Designing a helical minibinder against S-adenosylmethionine decarboxylase

The binder covers a face of beta strands and adjoining loops on the S-adenosylmethionine decarboxylase proenzyme from an unclassified Fusobacterium. This surface mixes hydrophobic side chains with histidines and charged groups, and the 63-residue binder lays two helices across it. Every structure and outcome here is computed, with no measured affinity behind it.

Target sequence: MEYEFCGTHLIAEGYFLNYDDLNNINLFLELLNKGIHKANVTNCGTLIKKFEPTGITIVILLSESHISIHTYPEKQALFLDIFTCGAKNPKIIFNEIKNYFSKKEKKGAKFDIKIFKRGKKN

Starting binder: QMSAANRARLVAIYSSDIDYLLERIDENEAEAADGDDDEINYTNAMYRPSIDFARWLIEELTA

Predicted structure:
Amino acid sequence: MEYEFCGTHLIAEGYFLNYDDLNNINLFLELLNKGIHKANVTNCGTLIKKFEPTGITIVILLSESHISIHTYPEKQALFLDIFTCGAKNPKIIFNEIKNYFSKKEKKGAKFDIKIFKRGKKN
Amino acid sequence: QMSAANRARLVAIYSSDIDYLLERIDENEAEAADGDDDEINYTNAMYRPSIDFARWLIEELTA
């Protein structure tokens, strides 16, 4: 096991989100890629899975870290897990998702997050 | 399409996530005096879906 995966980990849950958006793969790819660019990290590979009856999962490999997002449209919810190495800020990526849904869902979108540091500092 | 090397990297990363988050849960539960702390319970409940996903993904990547 690689003990030296150092960085910032963000885990988030979103609620009261639009059903159709939560099934929209291209929307999430657009938002995530924009966040990746702003956070100055590199997409090294993307895995996408659609679930029956609804829902999507997107996993993006970032060099030595990751992004994963899972949607539960039937619950109007999503789960987001972002780990960025070093001084990179995963909140930049999260904010693209949060800002889109907050504008879209005027009165309802709610996000709970936990942010924590991992690994040994150099 | 993700290469075999990149799949192996994801397995290593998500395995590290599982180990780290399980240790965090154990540490948080040990810090909760008499075992019931709403903030600790909430935090641990947010970690569990991430652990569950990581386990699922590792199986998908190694099947």
């Amino acid at each position: 096991m690689e003990y030296e995966f150092c960085g910032t980990h963000l885990i988030a849950e979103g609620y009261f989100l639009n059903y159709d958006d939560l099934n929209n793969i291209n929307l999430f790819l657009e938002l995530l890629n924009k966040g990746i660019h702003k956070a100055n990290v590199t997409n090294c590979g993307t895995l996408i899975k659609k679930f029956e009856p609804t829902g999507i999962t997107i996993v993006i490999l970032l060099s030595e870290s990751h992004i994963s997002i899972h949607t539960y449209p039937e619950k109007q919810a999503l789960f987001l897990d972002i780990f960025t190495c070093g001084a990179k800020n995963p909140k930049i990526i999260f904010n693209e998702i949060k800002n889109y849904f907050s504008k879209k869902e005027k009165k309802g979108a709610k996000f709970d997050i936990k942010i924590f540091k991992r690994g040994k500092k150099n | 399409q993700m290469s075999a090397a990149n799949r192996a990297r994801l397995v290593a990363i998500y395995s590290s996530d599982i180990d780290y988050l399980l240790e965090r849960i154990d540490e948080n539960e040990a810090e909760a005096a008499d075992g019931d702390d709403d903030e600790i319970n909430y935090t641990n409940a947010m970690y569990r879906p991430s652990i569950d996903f990581a386990r699922w993904l590792i199986e998908e990547l190694t099947a």

Each mutant is made from the baseline, the best design so far, and compared with it. Swaps always refer to binder residues.

Mutant 1 combines L10V, Y20D and L61M. Binder L10 rests on target V59 and L61, while binder L61 grazes target L47. Binder Y20 lies against target F116 and R118 and hydrogen-bonds to the K117 backbone. Predicted affinity falls sharply, and the binder cannot be placed reliably. Shortening L10 or replacing an aromatic ring with a small acid could each strip away packing, but their effects cannot be separated.

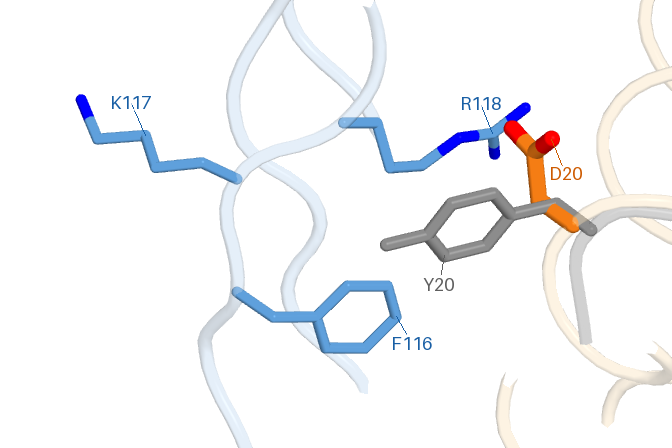
Y20D is overlaid on the earlier design's pose near target F116, K117 and R118, with the old side chain gray, the new one orange and target residues blue. Dashes in these pictures mark polar contacts in a single prediction; only those that persist from model to model count as bonds in the text.

Mutant 2 carries R9E, Y14E and Y42K. Binder R9 contacts target L61 and S63, binder Y14 meets target V59 and H66, and binder Y42 meets target D112 and K114. Predicted affinity is about level, so the baseline stays. Binder E9 still touches target L61 and hydrogen-bonds to the E64 backbone, while binder E14 and K42 only brush target H66 and D112, respectively. Neither tyrosine seems essential, though compensation among the swaps is possible.

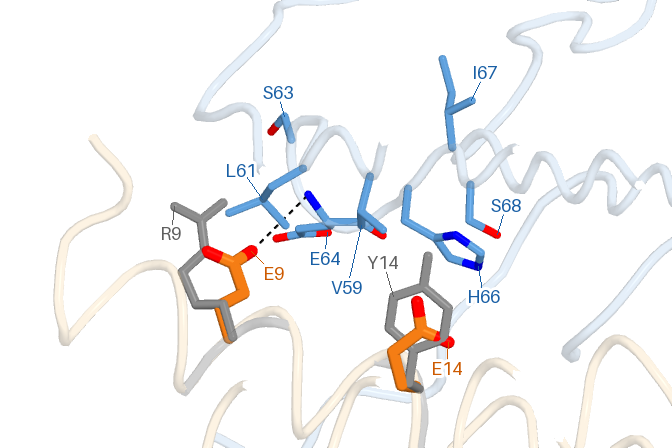
R9E and Y14E are shown with target V59, L61, S63, E64 and H66.

Mutant 3 is N6D alone. Binder N6, early in the first helix, hydrogen-bonds to the target C44 backbone and touches target L61. The mutant scores about the same as the baseline and is not kept. Aspartate retains the packing but loses the hydrogen bond, suggesting that this bond contributes little.

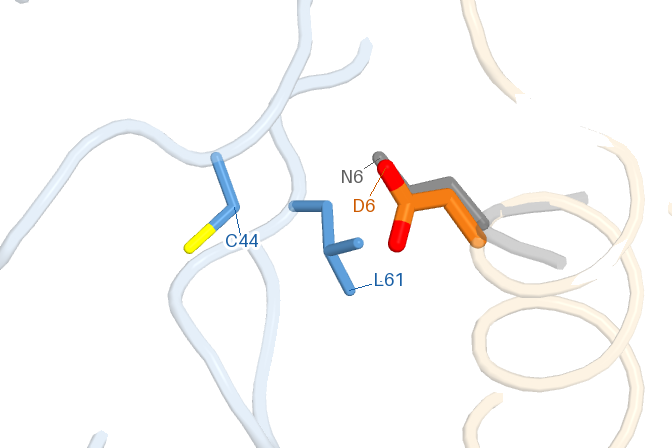
N6D appears beside target C44 and L61.

Mutant 4 makes the swap L21E in the first helix, where leucine nestles against target I11 and F116. It is a far poorer predicted binder, with no dependable bound arrangement. The likely cause is the cost of pulling a carboxylate out of water and pressing it against hydrophobic side chains.

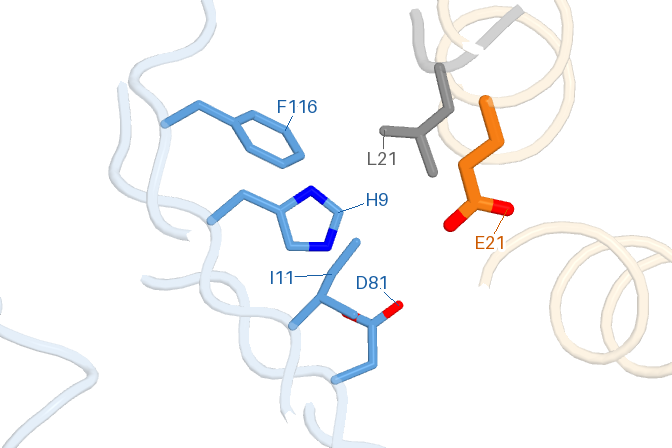
L21E is drawn with target H9, I11, D81 and F116.

Mutant 5 brings together S15N, A45M and L61V. Binder S15 has no lasting target contact, while binder A45 and L61 just reach target E13 and L47, respectively. Predicted affinity hardly moves, and the baseline stands. Of the new residues, only V61 grazes the target, still at L47. Elsewhere, binder A12 picks up target F5, binder Y14 loses its hydrogen bond to target H66, and binder Y42 leaves target K114. The swapped positions are probably too peripheral to matter much.

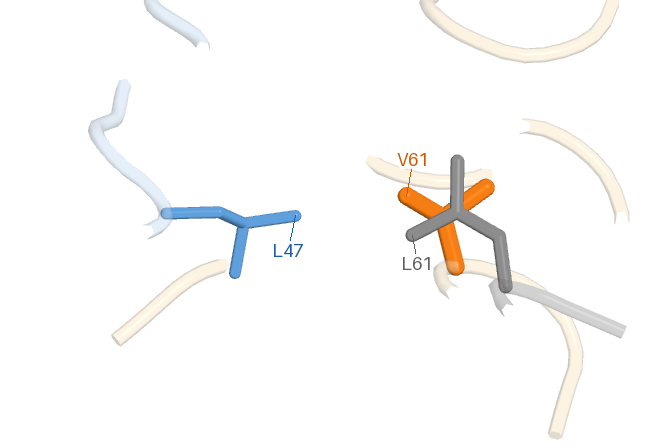
The binder's L61V swap is shown near target L47.

Mutant 6 contains M2H, Y20D and Y47I. Binder M2 lies along target G45, T46 and L47, binder Y20 covers target F116 and R118, and binder Y47 meets target I11 and F116. The mutant scores far below the baseline, and no trustworthy complex emerges. Removing both aromatic rings around target F116 is a plausible cause, although M2H may contribute.

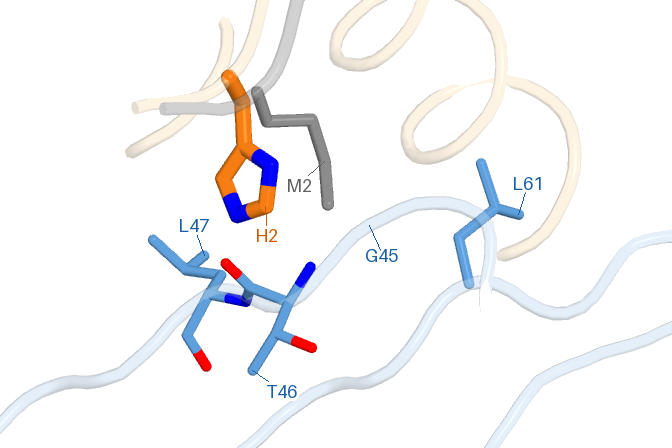
M2H is pictured with target G45, T46, L47 and L61.

Mutant 7 introduces P49K in the second helix, where proline touches target F79. Predicted affinity rises, and this becomes the baseline. Binder K49 keeps the contact with target F79 and adds a salt bridge to target E13. Meanwhile, binder L57 gains target H70 and binder Y42 slips off target K114. Lysine probably suits the site because its hydrocarbon stem can lie on the ring while its charged tip reaches the acid. Removing proline may also steady the helix.

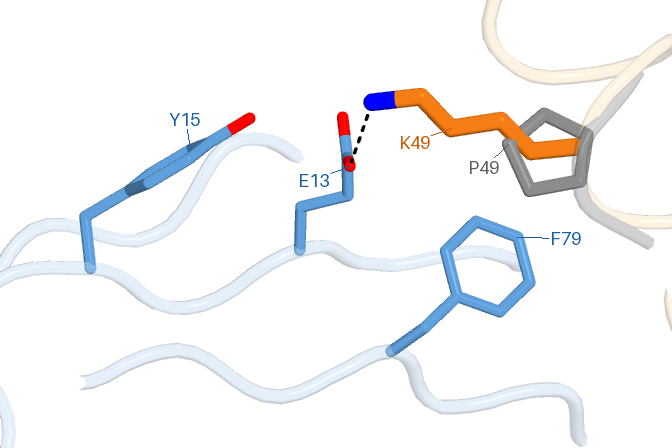
P49K is shown among target E13, Y15 and F79.

Mutant 8 applies S16A to a serine that hydrogen-bonds to target R118. The swap is expected neither to help nor to hurt, and it is not carried forward. Alanine only skims the arginine, so the hydrogen bond appears dispensable.

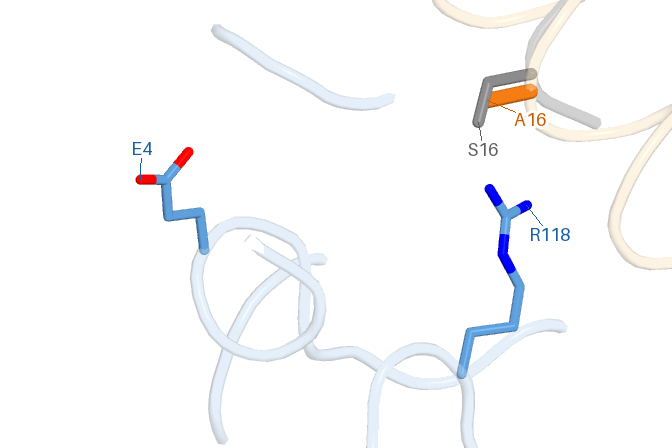
S16A appears with target E4 and R118.

Mutant 9 combines D17A, E23L and L61Y. Binder D17 forms a salt bridge with target R118, hydrogen-bonds to target H66 and touches target H9, though it sits near the like charge of target D81. Binder E23 has no persistent partner, and binder L61 grazes target L47. Predicted affinity is much lower, and the binder's placement becomes uncertain. Loss of the aspartate's polar network is the likeliest explanation, but no mutant isolates it.

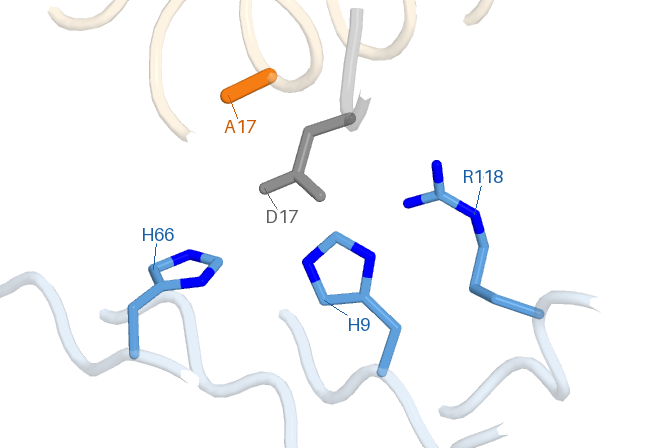
D17A is drawn beside target H9, H66 and R118.

Mutant 10 is Y14L, replacing a tyrosine that lies against target V59 and hydrogen-bonds to target H66. Predicted affinity is essentially unchanged, and the baseline holds. Leucine keeps only packing against target H66, again suggesting that the ring and its hydroxyl are optional.

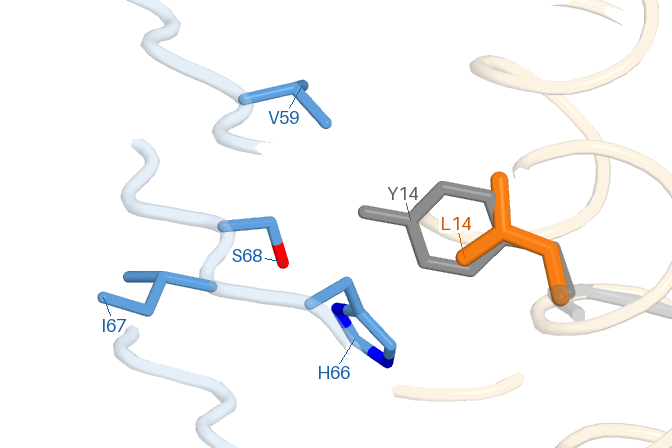
Y14L is shown with target V59, H66, I67 and S68.

Mutant 11 carries Y14T, Y42F and L57M. Binder Y14 contacts target V59 and H66, binder Y42 hydrogen-bonds to target D112, and binder L57 rests on target V59 and H70. Together the swaps are expected to hurt. Binder T14 loses steady contact, binder F42 lies against target D112 and K114 without the hydrogen bond, and binder M57 adds target S68. Binder M46 also loses target K114. Since other swaps at binder positions 14 and 42 are tolerated, lost contacts there do not readily explain the result. Threonine's poor fit to helices or methionine's flexibility might contribute.

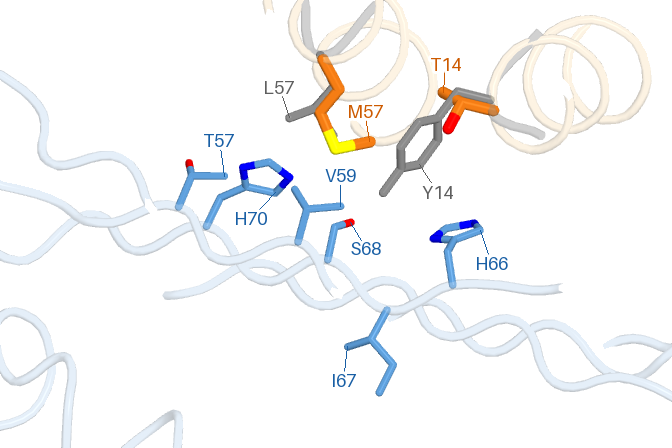
L57M and Y14T appear with target V59, H66, S68 and H70.

Mutant 12 makes the swaps L10I, D17E and Y47M. Binder L10 sits on target V59 and L61, binder D17 links target H66 and R118, and binder Y47 covers target I11 and F116. Predicted affinity drops steeply, leaving no credible docked structure. Charge and broad hydrophobic character are preserved, so shape or reach probably matters at one or more of these sites.

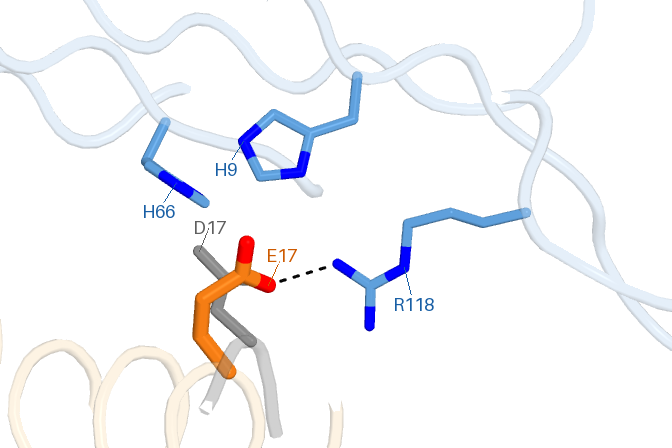
D17E is pictured with target H9, H66 and R118.

Mutant 13 repeats N6D, now on the baseline containing P49K. The asparagine still bonds to the target C44 backbone and touches target L61. Predicted affinity again stays level, and N6 is retained. Aspartate keeps only the packing, which supports the earlier reading of this hydrogen bond as minor.

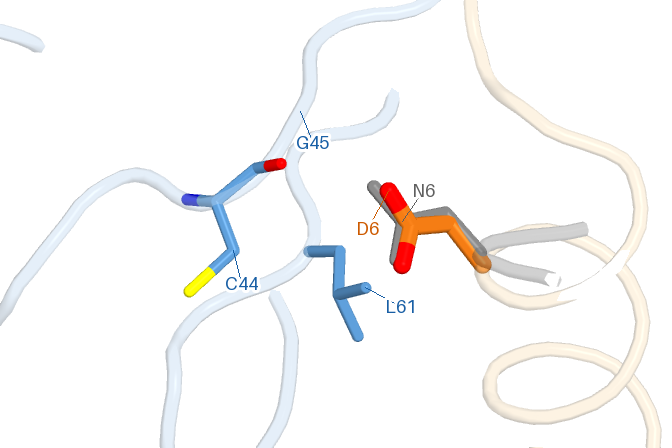
N6D is shown near target C44, G45 and L61.

Mutant 14 joins I13E, F53L and L57I. Binder I13 lies against target E64, S65 and H66, binder F53 against target H70, Y72 and F79, and binder L57 against target V59 and H70. The mutant scores above the baseline and replaces it. Binder E13 hydrogen-bonds to target H66, binder L53 keeps target H70, and binder I57 keeps target V59. Binder Y14 moves its hydrogen bond from target H66 to the I67 backbone and gains target S68, while binder R9 adds a bond to the target L62 backbone. A polar partner for the histidine may help, or a smaller residue at binder position 53 may let the helices settle. No swap can take the credit alone.

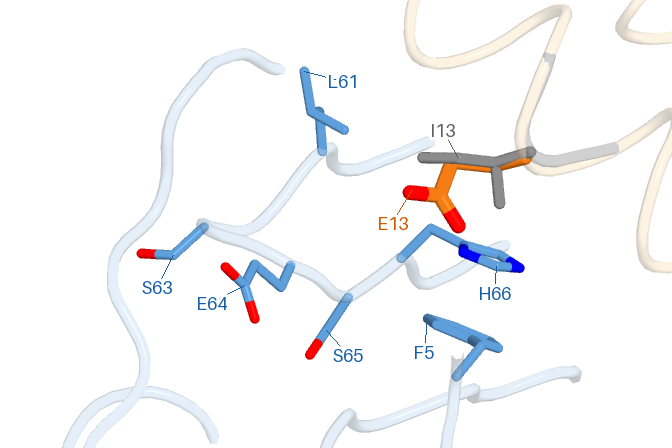
I13E is drawn with target F5, E64, S65 and H66.

Mutant 15 contains Y20E, M46L and Y47F. Binder Y20 contacts target F116, K117 and R118, binder M46 spans target I11, A12, E13 and K114, and binder Y47 meets target I11 and F116. It is a comparable predicted binder and is not adopted. Binder F47 preserves the ring contacts, binder L46 trades target A12 for F79, and binder E20 keeps only target R118. Binder R24 takes over target F116 and the K117 backbone, and binder E39 pairs with target K114. This compensation may explain why an acid at position 20 is tolerated here, unlike in the Y20D mutants, which also have different companion swaps.

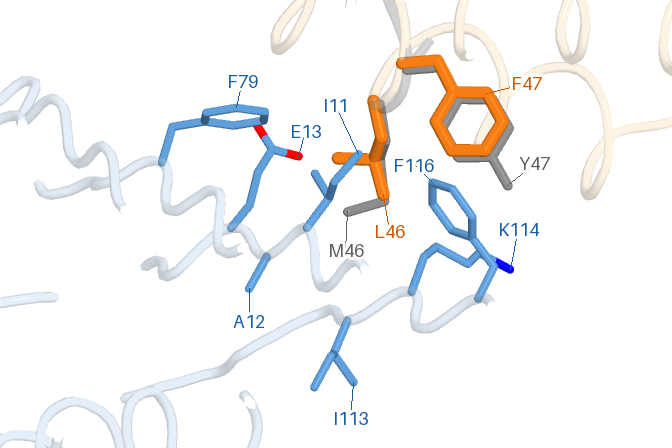
M46L and Y47F appear among target I11, E13, F79, K114 and F116.

Mutant 16 places A54Y in the second helix, where alanine makes no sustained target contact. Predicted affinity is lower, so the baseline remains. Tyrosine hydrogen-bonds to target H9 and D81 and presses against the latter. These added contacts do not explain the decline, though crowding or the cost of burying polar groups could outweigh them.

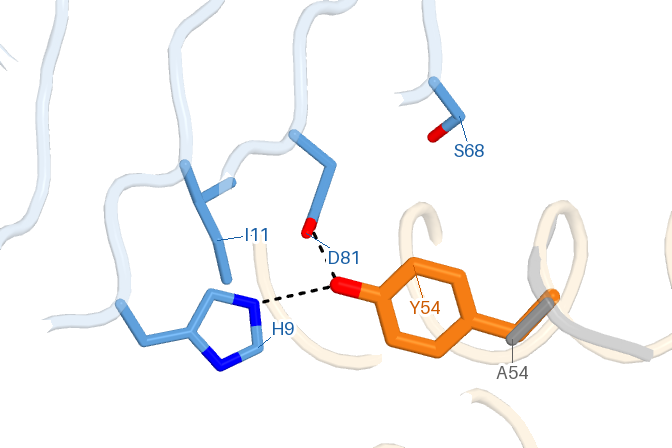
A54Y is shown with target H9, I11, S68 and D81.

The best design overall is mutant 14, which carries I13E, P49K, F53L and L57I. Its predicted affinity is far higher than that of the starting binder, and its interface is modelled with confidence.

Final binder: QMSAANRARLVAEYSSDIDYLLERIDENEAEAADGDDDEINYTNAMYRKSIDLARWIIEELTA

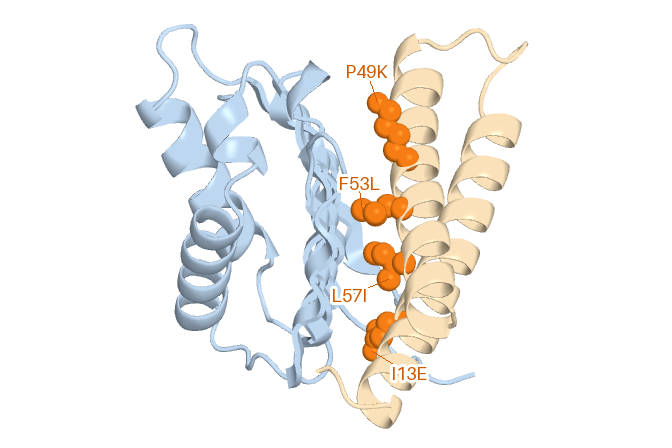
The whole final complex shows the target in pale blue and the binder in pale orange, with side chains that differ from the start as orange spheres.

The predictions favor a binder that covers this target's hydrophobic patches and pairs with the polar groups beside them. The clearest evidence supports leucine at binder position 21, against target I11 and F116, and lysine at binder position 49, reaching across target F79 to E13. Combined swaps suggest, less firmly, keeping binder L10 on target V59 and L61, an aromatic ring at binder position 47, and the short acid of binder D17 between target H66 and R118. Binder E13, facing target H66, is favored as a set with the aliphatic binder residues L53 and I57.

Binder positions 6, 14 and 16 can each give up a hydrogen bond at little predicted cost. The changes to avoid are an acid at binder position 21 and a bulky ring at position 54, while beta-branched residues at position 10, replacements for D17, aspartate at position 20 and loss of the ring at position 47 all remain suspect.